# Designing a minibinder against a DUF1844 domain-containing protein

The target is a bacterial DUF1844 domain-containing protein: MNRPLDLRDLVALLVTQALVALGELPDPRSNQQQMDLDAARLAIDLLDVLEQRTRAARSDEEERILLGSLAELRLAYVRVRDAASSAPQPSEGMRG

The starting design is an 86-residue minibinder: MSFIALIIRIYFLQYPDPSKEAVKNVREAMKKILKRLVKKGRITEEQADVDLAEMDYEIGKKLNDPELERIAKEKFERLEELAKKL

Structure prediction before any mutation:
């Protein structure tokens, strides 16, 4: 694995931080899943900046990873935000 | 190396001495993400299987588990070879 760092590493760093902040991965410091929507939004916004600043200088693989990661993280952000602002959907206290 | 394996490597840079339970929790979380990506059509089941095997290779390296490394490497190499033929 002796390879120079590239755009994929930077994207992976931000994606990892977003996943932890969304509660999709355990927080490495506490070993607990914790949700921090502000931190998740920051990581996603930074990925957006990175996407816009690299449009002229990325490989097809880098572009696919970056755009795909943004799409998935934005969807996950909305899902987590909606679940946090409304009662847990699986239990739906009014029915079960 | 797949992007999913790269995420796992980056995650473990922040986790210098993970317990086996913590590794299991991260692995299960990543499997859930991969399953969701397959359901959305973002990746195929074959691609998710390759990603999972590459993740296990990184986990084997992190845990100093050469048997896991070997099994995972053989699996993703076989799966990648099969995908080229199909």
């Amino acid at each position: 694995m002796n390879r120079p760092l590239d755009l994929r590493d930077l994207v992976a760093l931000l994606v990892t931080q977003a996943l932890v902040a969304l509660g999709e991965l355990p927080d490495p410091r506490s070993n607990q899943q914790q949700m921090d929507l502000d931190a998740a939004r920051l990581a996603i916004d930074l990925l957006d900046v990175l996407e816009q600043r690299t449009r002229a200088a990325r490989s097809d693989e880098e572009e696919r990873i970056l755009l795909g990661s943004l799409a998935e993280l934005r969807l996950a952000y909305v899902r987590v935000r909606d679940a946090a602002s409304s009662a847990p959907q699986p239990s739906e206290g009014m029915r079960g | 190396m797949s992007f999913i394996a790269l995420i796992i490597r980056i995650y473990f840079l922040q986790y210098p001495d993970p317990s086996k339970e913590a590794v299991k929790n991260v692995r299960e979380a990543m499997k859930k993400i991969l399953k969701r990506l397959v359901k959305k059509g973002r990746i195929t089941e074959e691609q998710a299987d390759v990603d999972l095997a590459e993740m296990d290779y990184e986990i084997g390296k992190k845990l100093n588990d050469p048997e896991l490394e070997r099994i995972a490497k053989e699996k993703f190499e076989r799966l990648e070879e099969l995908a080229k033929k199909l």

The site combines helical and loop surfaces. The binder's first helix lies against target Val11, Ala12, Leu13, Val15 and Thr16, reaching toward a loop that carries Leu25, Pro26 and Pro28. Its second helix passes target Leu19 and Leu25, then meets the charged target residues Glu24, Glu72 and Arg79.

Every structure and binding outcome here comes from computation, and none from experiment. Each round mutates the current lead, initially the starting design, and is compared with it.

## Round 1: Y11Q, Y15L, K40L

The modelled interaction gets weaker, so the starting design stays. Binder Tyr11 touches target Thr16, Val20, Leu25 and Pro28 and hydrogen-bonds to the Pro26 backbone; glutamine keeps only Thr16 and Pro28. Binder Leu15 still meets target Pro28, but binder Leu40 cannot replace lysine's salt bridge to target Glu72. Either loss could matter.

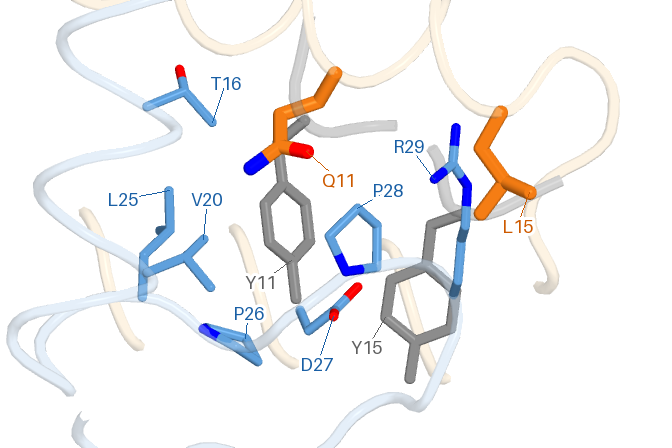
Y11Q and Y15L near target Thr16, Leu25 and Pro28, with old side chains gray, new ones orange and target residues blue. Each close-up shows one of several predicted models, with close polar atoms joined by dashes; the text goes by what most predictions agree on, which may be fewer bonds.

## Round 2: Y15F, V26F, A29P, R42M

Computed binding goes down, and the lead is unchanged. Binder Phe15 preserves the contact with target Pro28, while binder Phe26 shifts from target Pro26 to Leu25. Proline at binder position 29 loosens contact with target Leu25 and may distort the second helix. Binder Met42 touches target Glu72 but lacks arginine's charge.

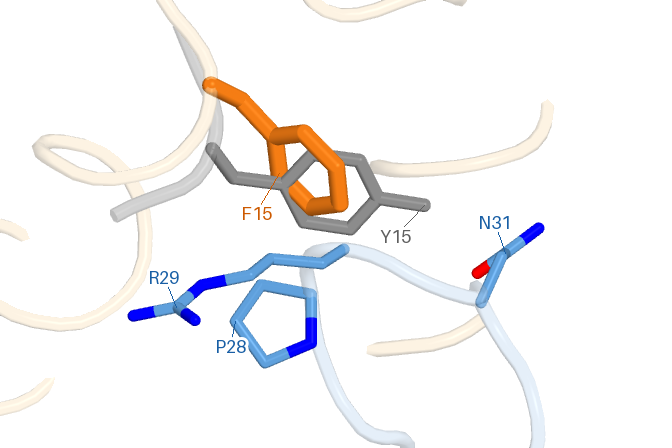
Y15F beside target Pro28, Arg29 and Asn31.

## Round 3: F3Y, Y11R, R42P

These mutations are expected to reduce affinity and are dropped. Binder Phe3 sits against hydrophobic target Val11, Ala12, Val15 and Ile65, whereas tyrosine only grazes the area. Binder Arg11 keeps the backbone hydrogen bond but loses target Val20 and Leu25. Binder positions 40 and 42 both lose their salt bridges to target Glu72.

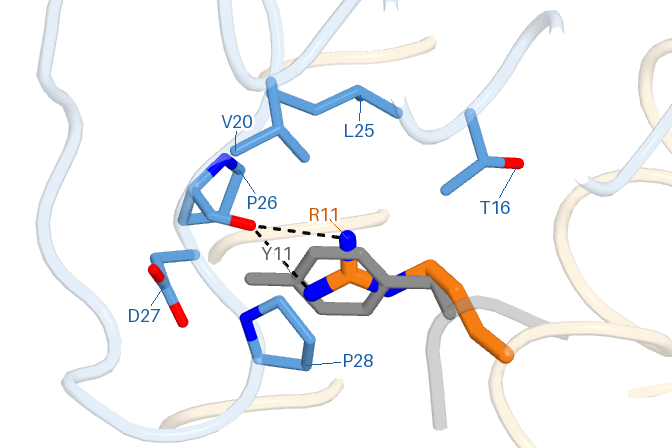
Y11R near target Thr16, Val20, Leu25 and Pro26.

## Round 4: I10T, L13I, K40R

Computed binding goes up, and all three mutations enter the lead. Binder Arg40 retains the salt bridge to target Glu72 and also packs against it, plausibly helped by its broad guanidinium group. Binder Thr10 keeps target Leu13 but releases Ala12, and binder position 13 makes no lasting contact before or after. Binder Met1 gains a backbone hydrogen bond to target Arg8. No mutation can be credited alone.

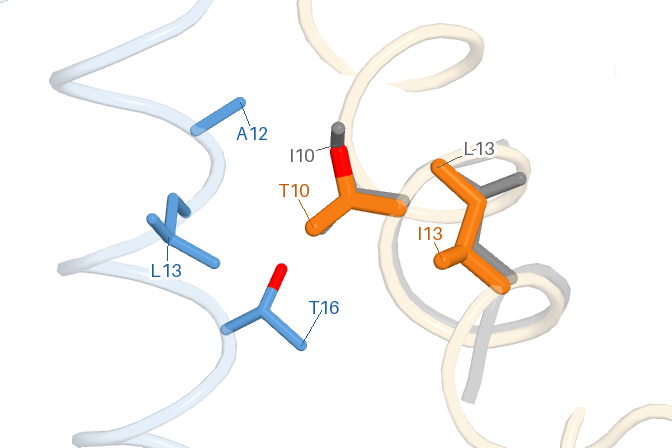
I10T and L13I beside target Ala12, Leu13 and Thr16.

## Round 5: R36L, L37F, R42Y

The modelled interaction becomes much weaker, so the lead stands. Binder Leu36 gives up the salt bridge to target Glu24, and binder Phe37 merely brushes target Glu72, where leucine packs. Binder Tyr42 trades its salt bridge to target Glu72 for a hydrogen bond. Neutral groups probably suit these acidic partners less well.

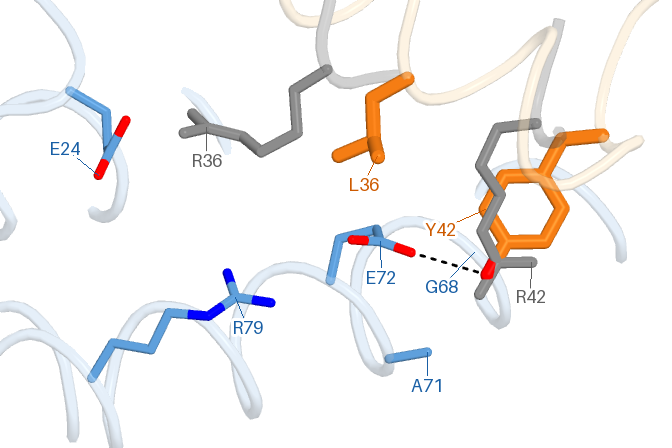
R42Y and R36L near target Glu24, Glu72 and Arg79.

## Round 6: Q14W, L37H, R42S

Predicted affinity falls sharply, and nothing is kept. Binder Trp14 adds packing against target Thr16, Gln17 and Pro28, and binder His37 still meets target Glu72. Serine at binder position 42, however, is short and uncharged, and loses Glu72 altogether. That loss may outweigh the added packing.

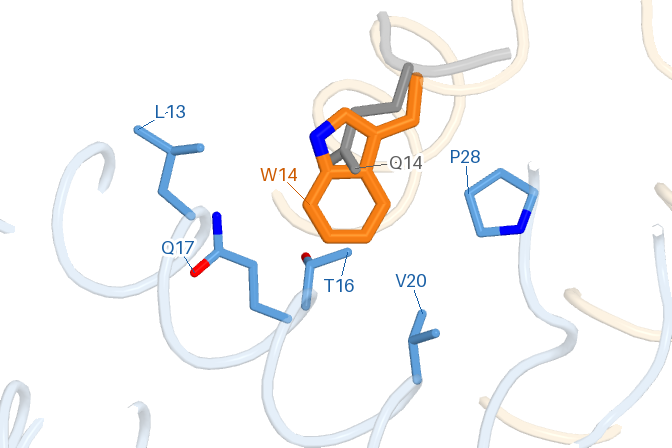
Q14W near target Thr16, Gln17 and Pro28.

## Round 7: P18L

This mutation is expected to enhance affinity and joins the lead. In the loop after the binder's first helix, Pro18 has no lasting target contact, while leucine reaches target Pro28. Binder Tyr15 also picks up target Arg29. The gain belongs to P18L alone, probably because leucine covers the nonpolar proline ring.

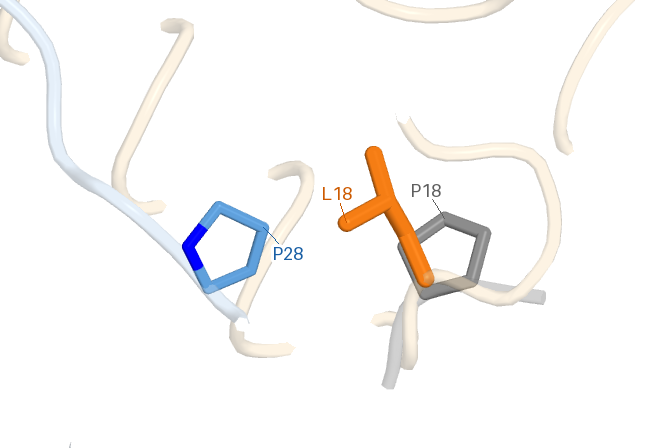
P18L beside target Pro28.

## Round 8: F3Y, Y11K, A29D, R36F

Computed binding drops steeply, leaving the lead in place. The variant has no reliably predicted placement, so only the old contacts offer clues. The mutations alter both aromatic contacts at binder positions 3 and 11, put a charge where binder Ala29 meets target Leu25, and remove the arginine paired with target Glu24.

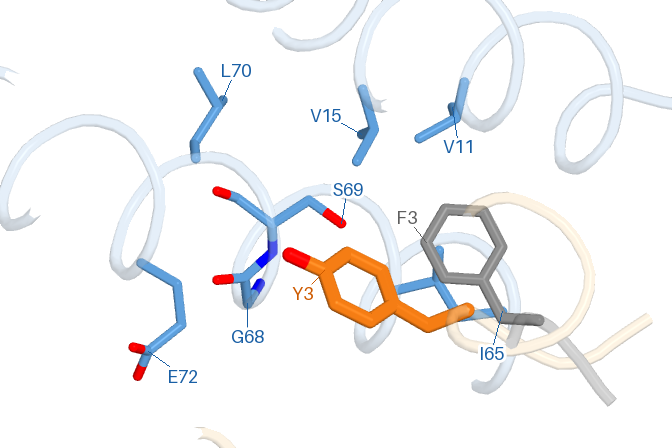
F3Y, laid onto the earlier design's pose, near target Val11, Val15 and Ile65.

## Round 9: F3W, R36K, R42H, K61V

A large loss of affinity is predicted, and the set is discarded. Binder Trp3 keeps target Val15 and Ile65 but loses Val11 and Ala12. Binder Lys36 preserves the bridge to target Glu24, whereas binder His42 offers target Glu72 only a hydrogen bond. Position 61, in the binder's third helix, stays off the interface. Positions 3 and 42 are the likeliest causes.

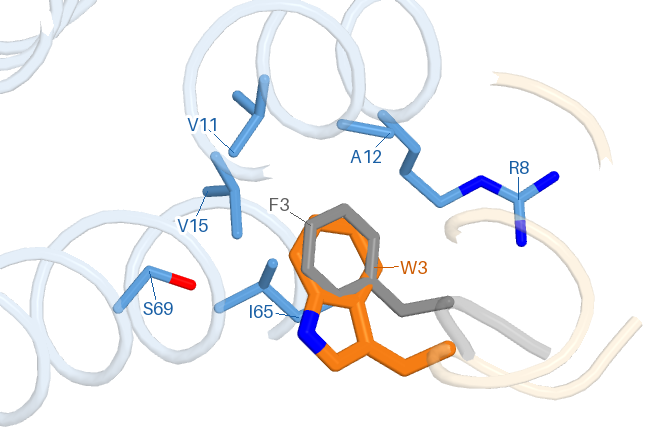
F3W near target Val11, Ala12, Val15 and Ile65.

## Round 10: S2Y, I7T, N25M, I33D

The lead holds, as the modelled interaction gets far weaker. Binder Thr7 exchanges isoleucine's packing on target Ala12 and Val15 for a backbone hydrogen bond to Thr16. Binder Asp33 abandons target Leu19 and Leu25 and places negative charge near Glu24. Binder positions 2 and 25 make little contact either way, so lost hydrophobic packing and repulsion are plausible explanations.

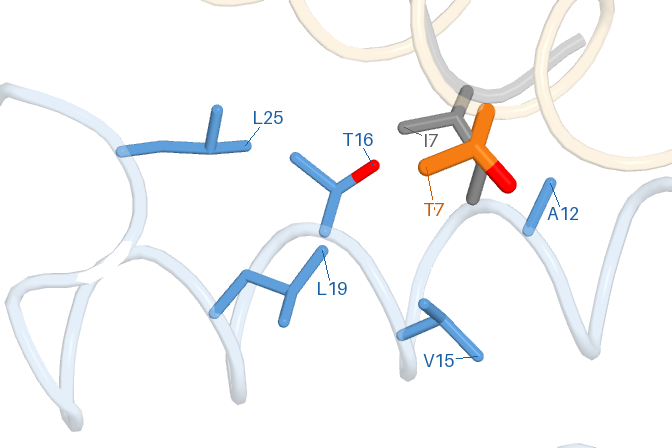
I7T near target Ala12, Val15 and Thr16.

## Round 11: F3Y, Y15R, Y57F

Computed binding goes down markedly, and these mutations are set aside. Binder Tyr3 hydrogen-bonds to target Ser69 but keeps only Ile65 from phenylalanine's hydrophobic patch. Binder Arg15 still touches target Pro28, while bringing positive charge near target Arg29. Binder position 57 remains away from the target. The new hydrogen bond apparently cannot offset the other changes.

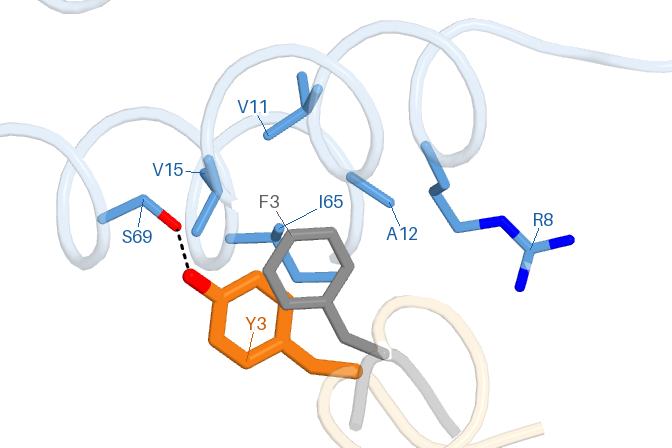
F3Y near target Val15, Ile65 and Ser69.

## Round 12: F3L, T10V, Y15H

This combination is expected to reduce affinity and is not adopted. The smaller binder Leu3 retains target Ala12 and Ile65 but misses Val11 and Val15. Binder Val10 adds target Ala12 and Thr16, and binder His15 keeps target Pro28 but loses Arg29. Incomplete coverage at position 3 may contribute.

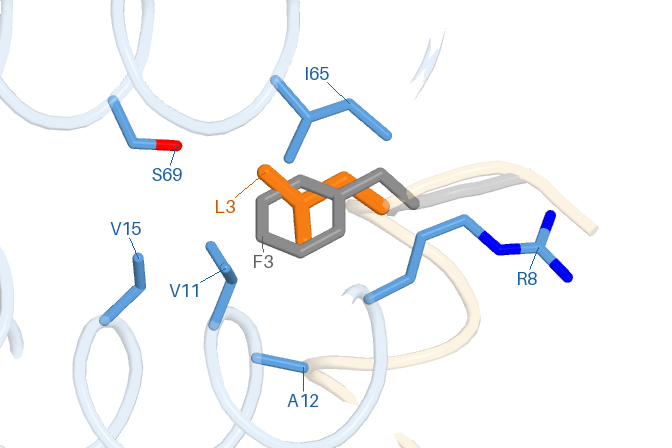
F3L near target Val11, Ala12, Val15 and Ile65.

## Round 13: I7L, Y11L, R36D, R40Q

The modelled interaction weakens greatly, so the lead remains. Binder Leu7 preserves isoleucine's contacts, but binder Leu11 loses target Val20, Leu25 and the Pro26 hydrogen bond, having no side-chain donor. Binder Asp36 and Gln40 give up the salt bridges to target Glu24 and Glu72, respectively. Several parts of the interface suffer at once.

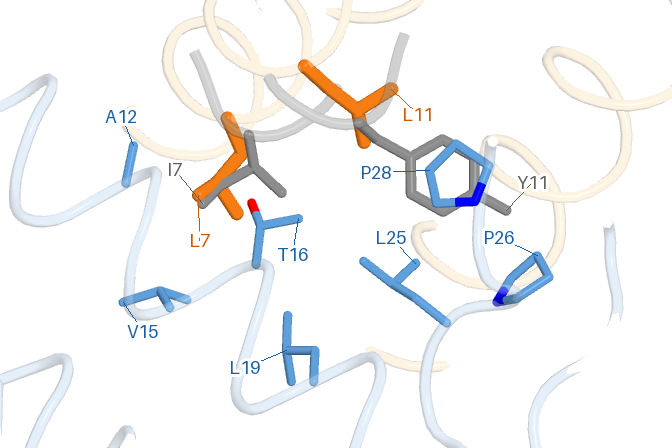
Y11L and I7L near target Val15, Thr16, Leu25 and Pro26.

## Round 14: R9E, Q14L, A22Q, V26A

The modelled interaction gets stronger, and all four mutations are carried forward. Reversing the charge at binder position 9 creates a salt bridge to target Arg3 and firmer contact with target Met1. Binder Leu14 packs against target Leu13 and Thr16, which glutamine only skims. Binder Gln22 grazes target Pro28, and binder Ala26 eases off target Pro26. R9E and Q14L look the likeliest contributors, though neither is tested alone.

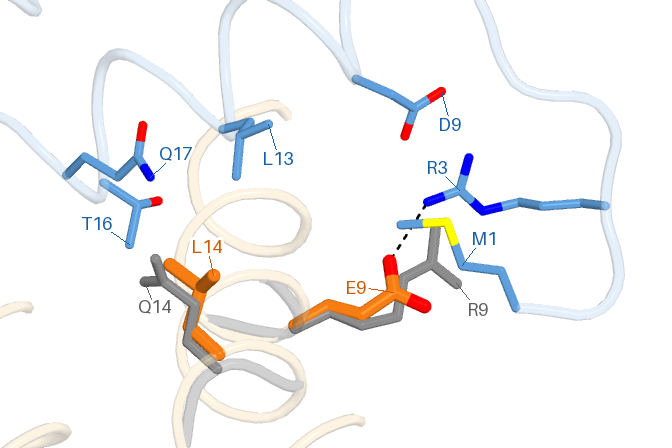
Q14L and R9E near target Met1, Arg3, Leu13 and Thr16.

## Round 15: F3W

Computed binding goes down, so phenylalanine stays. Binder Trp3 meets the same target residues, Val11, Ala12, Val15 and Ile65, and binder Leu6 even gains target Ala12. The contacts do not explain the decline; perhaps the larger ring fits less comfortably.

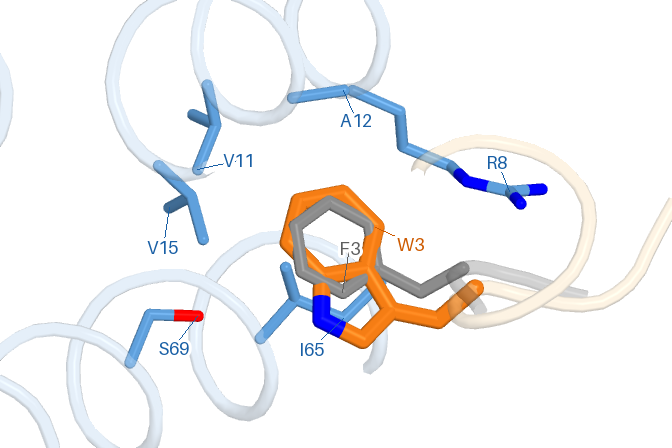
F3W against target Val11, Ala12, Val15 and Ile65.

## Round 16: Y11V, L14V, Y15Q, R40E

Expected affinity falls a long way, and the lead is retained. No dependable binding arrangement emerges, so any explanation is tentative. Valines shorten the binder side chains that cover target Leu13, Thr16, Val20 and Leu25, and glutamine replaces the ring against target Pro28. Binder Glu40 would repel its former partner, target Glu72.

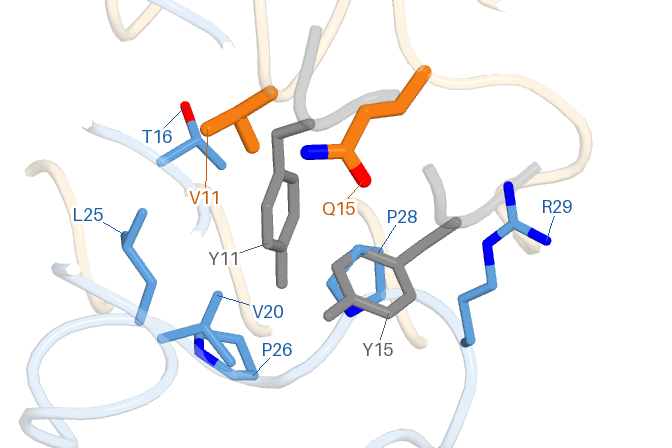
Y11V and Y15Q near target Thr16, Val20, Leu25 and Pro28.

## Round 17: A26R

This mutation is expected to reduce affinity greatly and is left out. Binder Ala26 lightly touches target Leu25 and Pro26; arginine packs on Leu25, as does binder Ile33 in this variant. These added contacts do not account for the result. A long, charged side chain may be poorly accommodated beside this nonpolar stretch of loop.

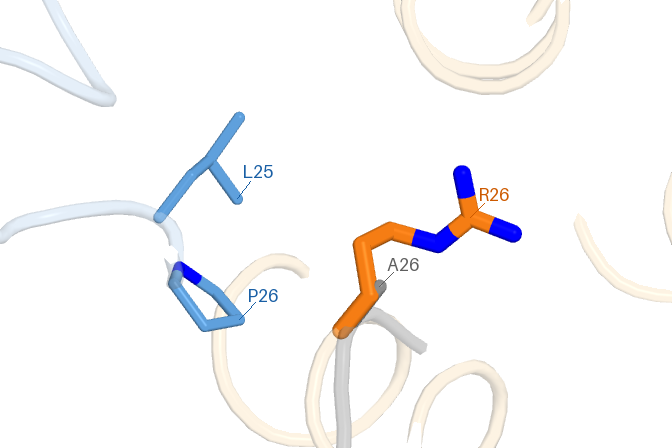
A26R beside target Leu25 and Pro26.

## The final design

The best design overall is the lead from round 14: MSFIALIIETYFILYPDLSKEQVKNAREAMKKILKRLVKRGRITEEQADVDLAEMDYEIGKKLNDPELERIAKEKFERLEELAKKL

It carries R9E, I10T, L13I, Q14L, P18L, A22Q, V26A and K40R. Its computed binding is far stronger than that of the starting design, and its interface is predicted with confidence.

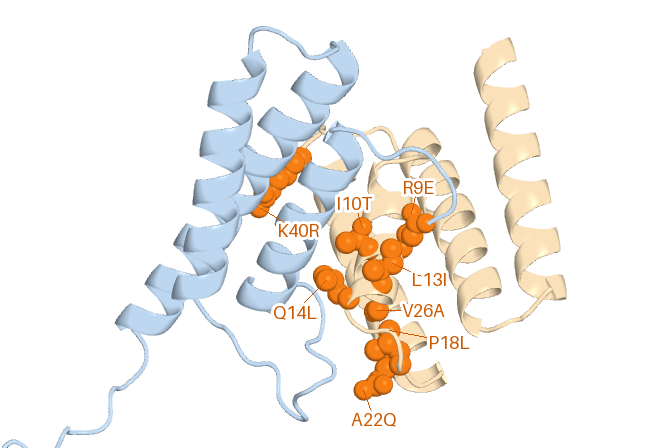
The final complex, with the target pale blue, the binder pale orange and side chains that differ from the start as orange spheres.

## What this target wants from a binder

Along the binder's first helix, the predictions favor phenylalanine at position 3, against target Val11, Ala12, Val15 and Ile65, and a hydrophobic side chain at position 7. Tyrosine at binder position 11 combines packing with a hydrogen bond to the target Pro26 backbone, which no replacement tried reproduces in full. Binder Leu14 covers target Leu13 and Thr16, while binder Tyr15 and Leu18 meet target Pro28. In the second helix, binder Ala29, Met30 and Ile33 supply nonpolar partners for target Leu25 and Leu19.

The predictions also favor complementary charges: binder Glu9 opposite target Arg3, binder Arg36 opposite target Glu24, and binder Arg40 and Arg42 around target Glu72.

They disfavor losing those salt bridges, replacing binder Phe3 or Tyr11, introducing charge at binder positions 29 or 33, and placing arginine at binder position 26. Only Leu18 over proline, Phe3 over tryptophan and Ala26 over arginine rest on single mutations; the other preferences are inferred from contacts and combined changes.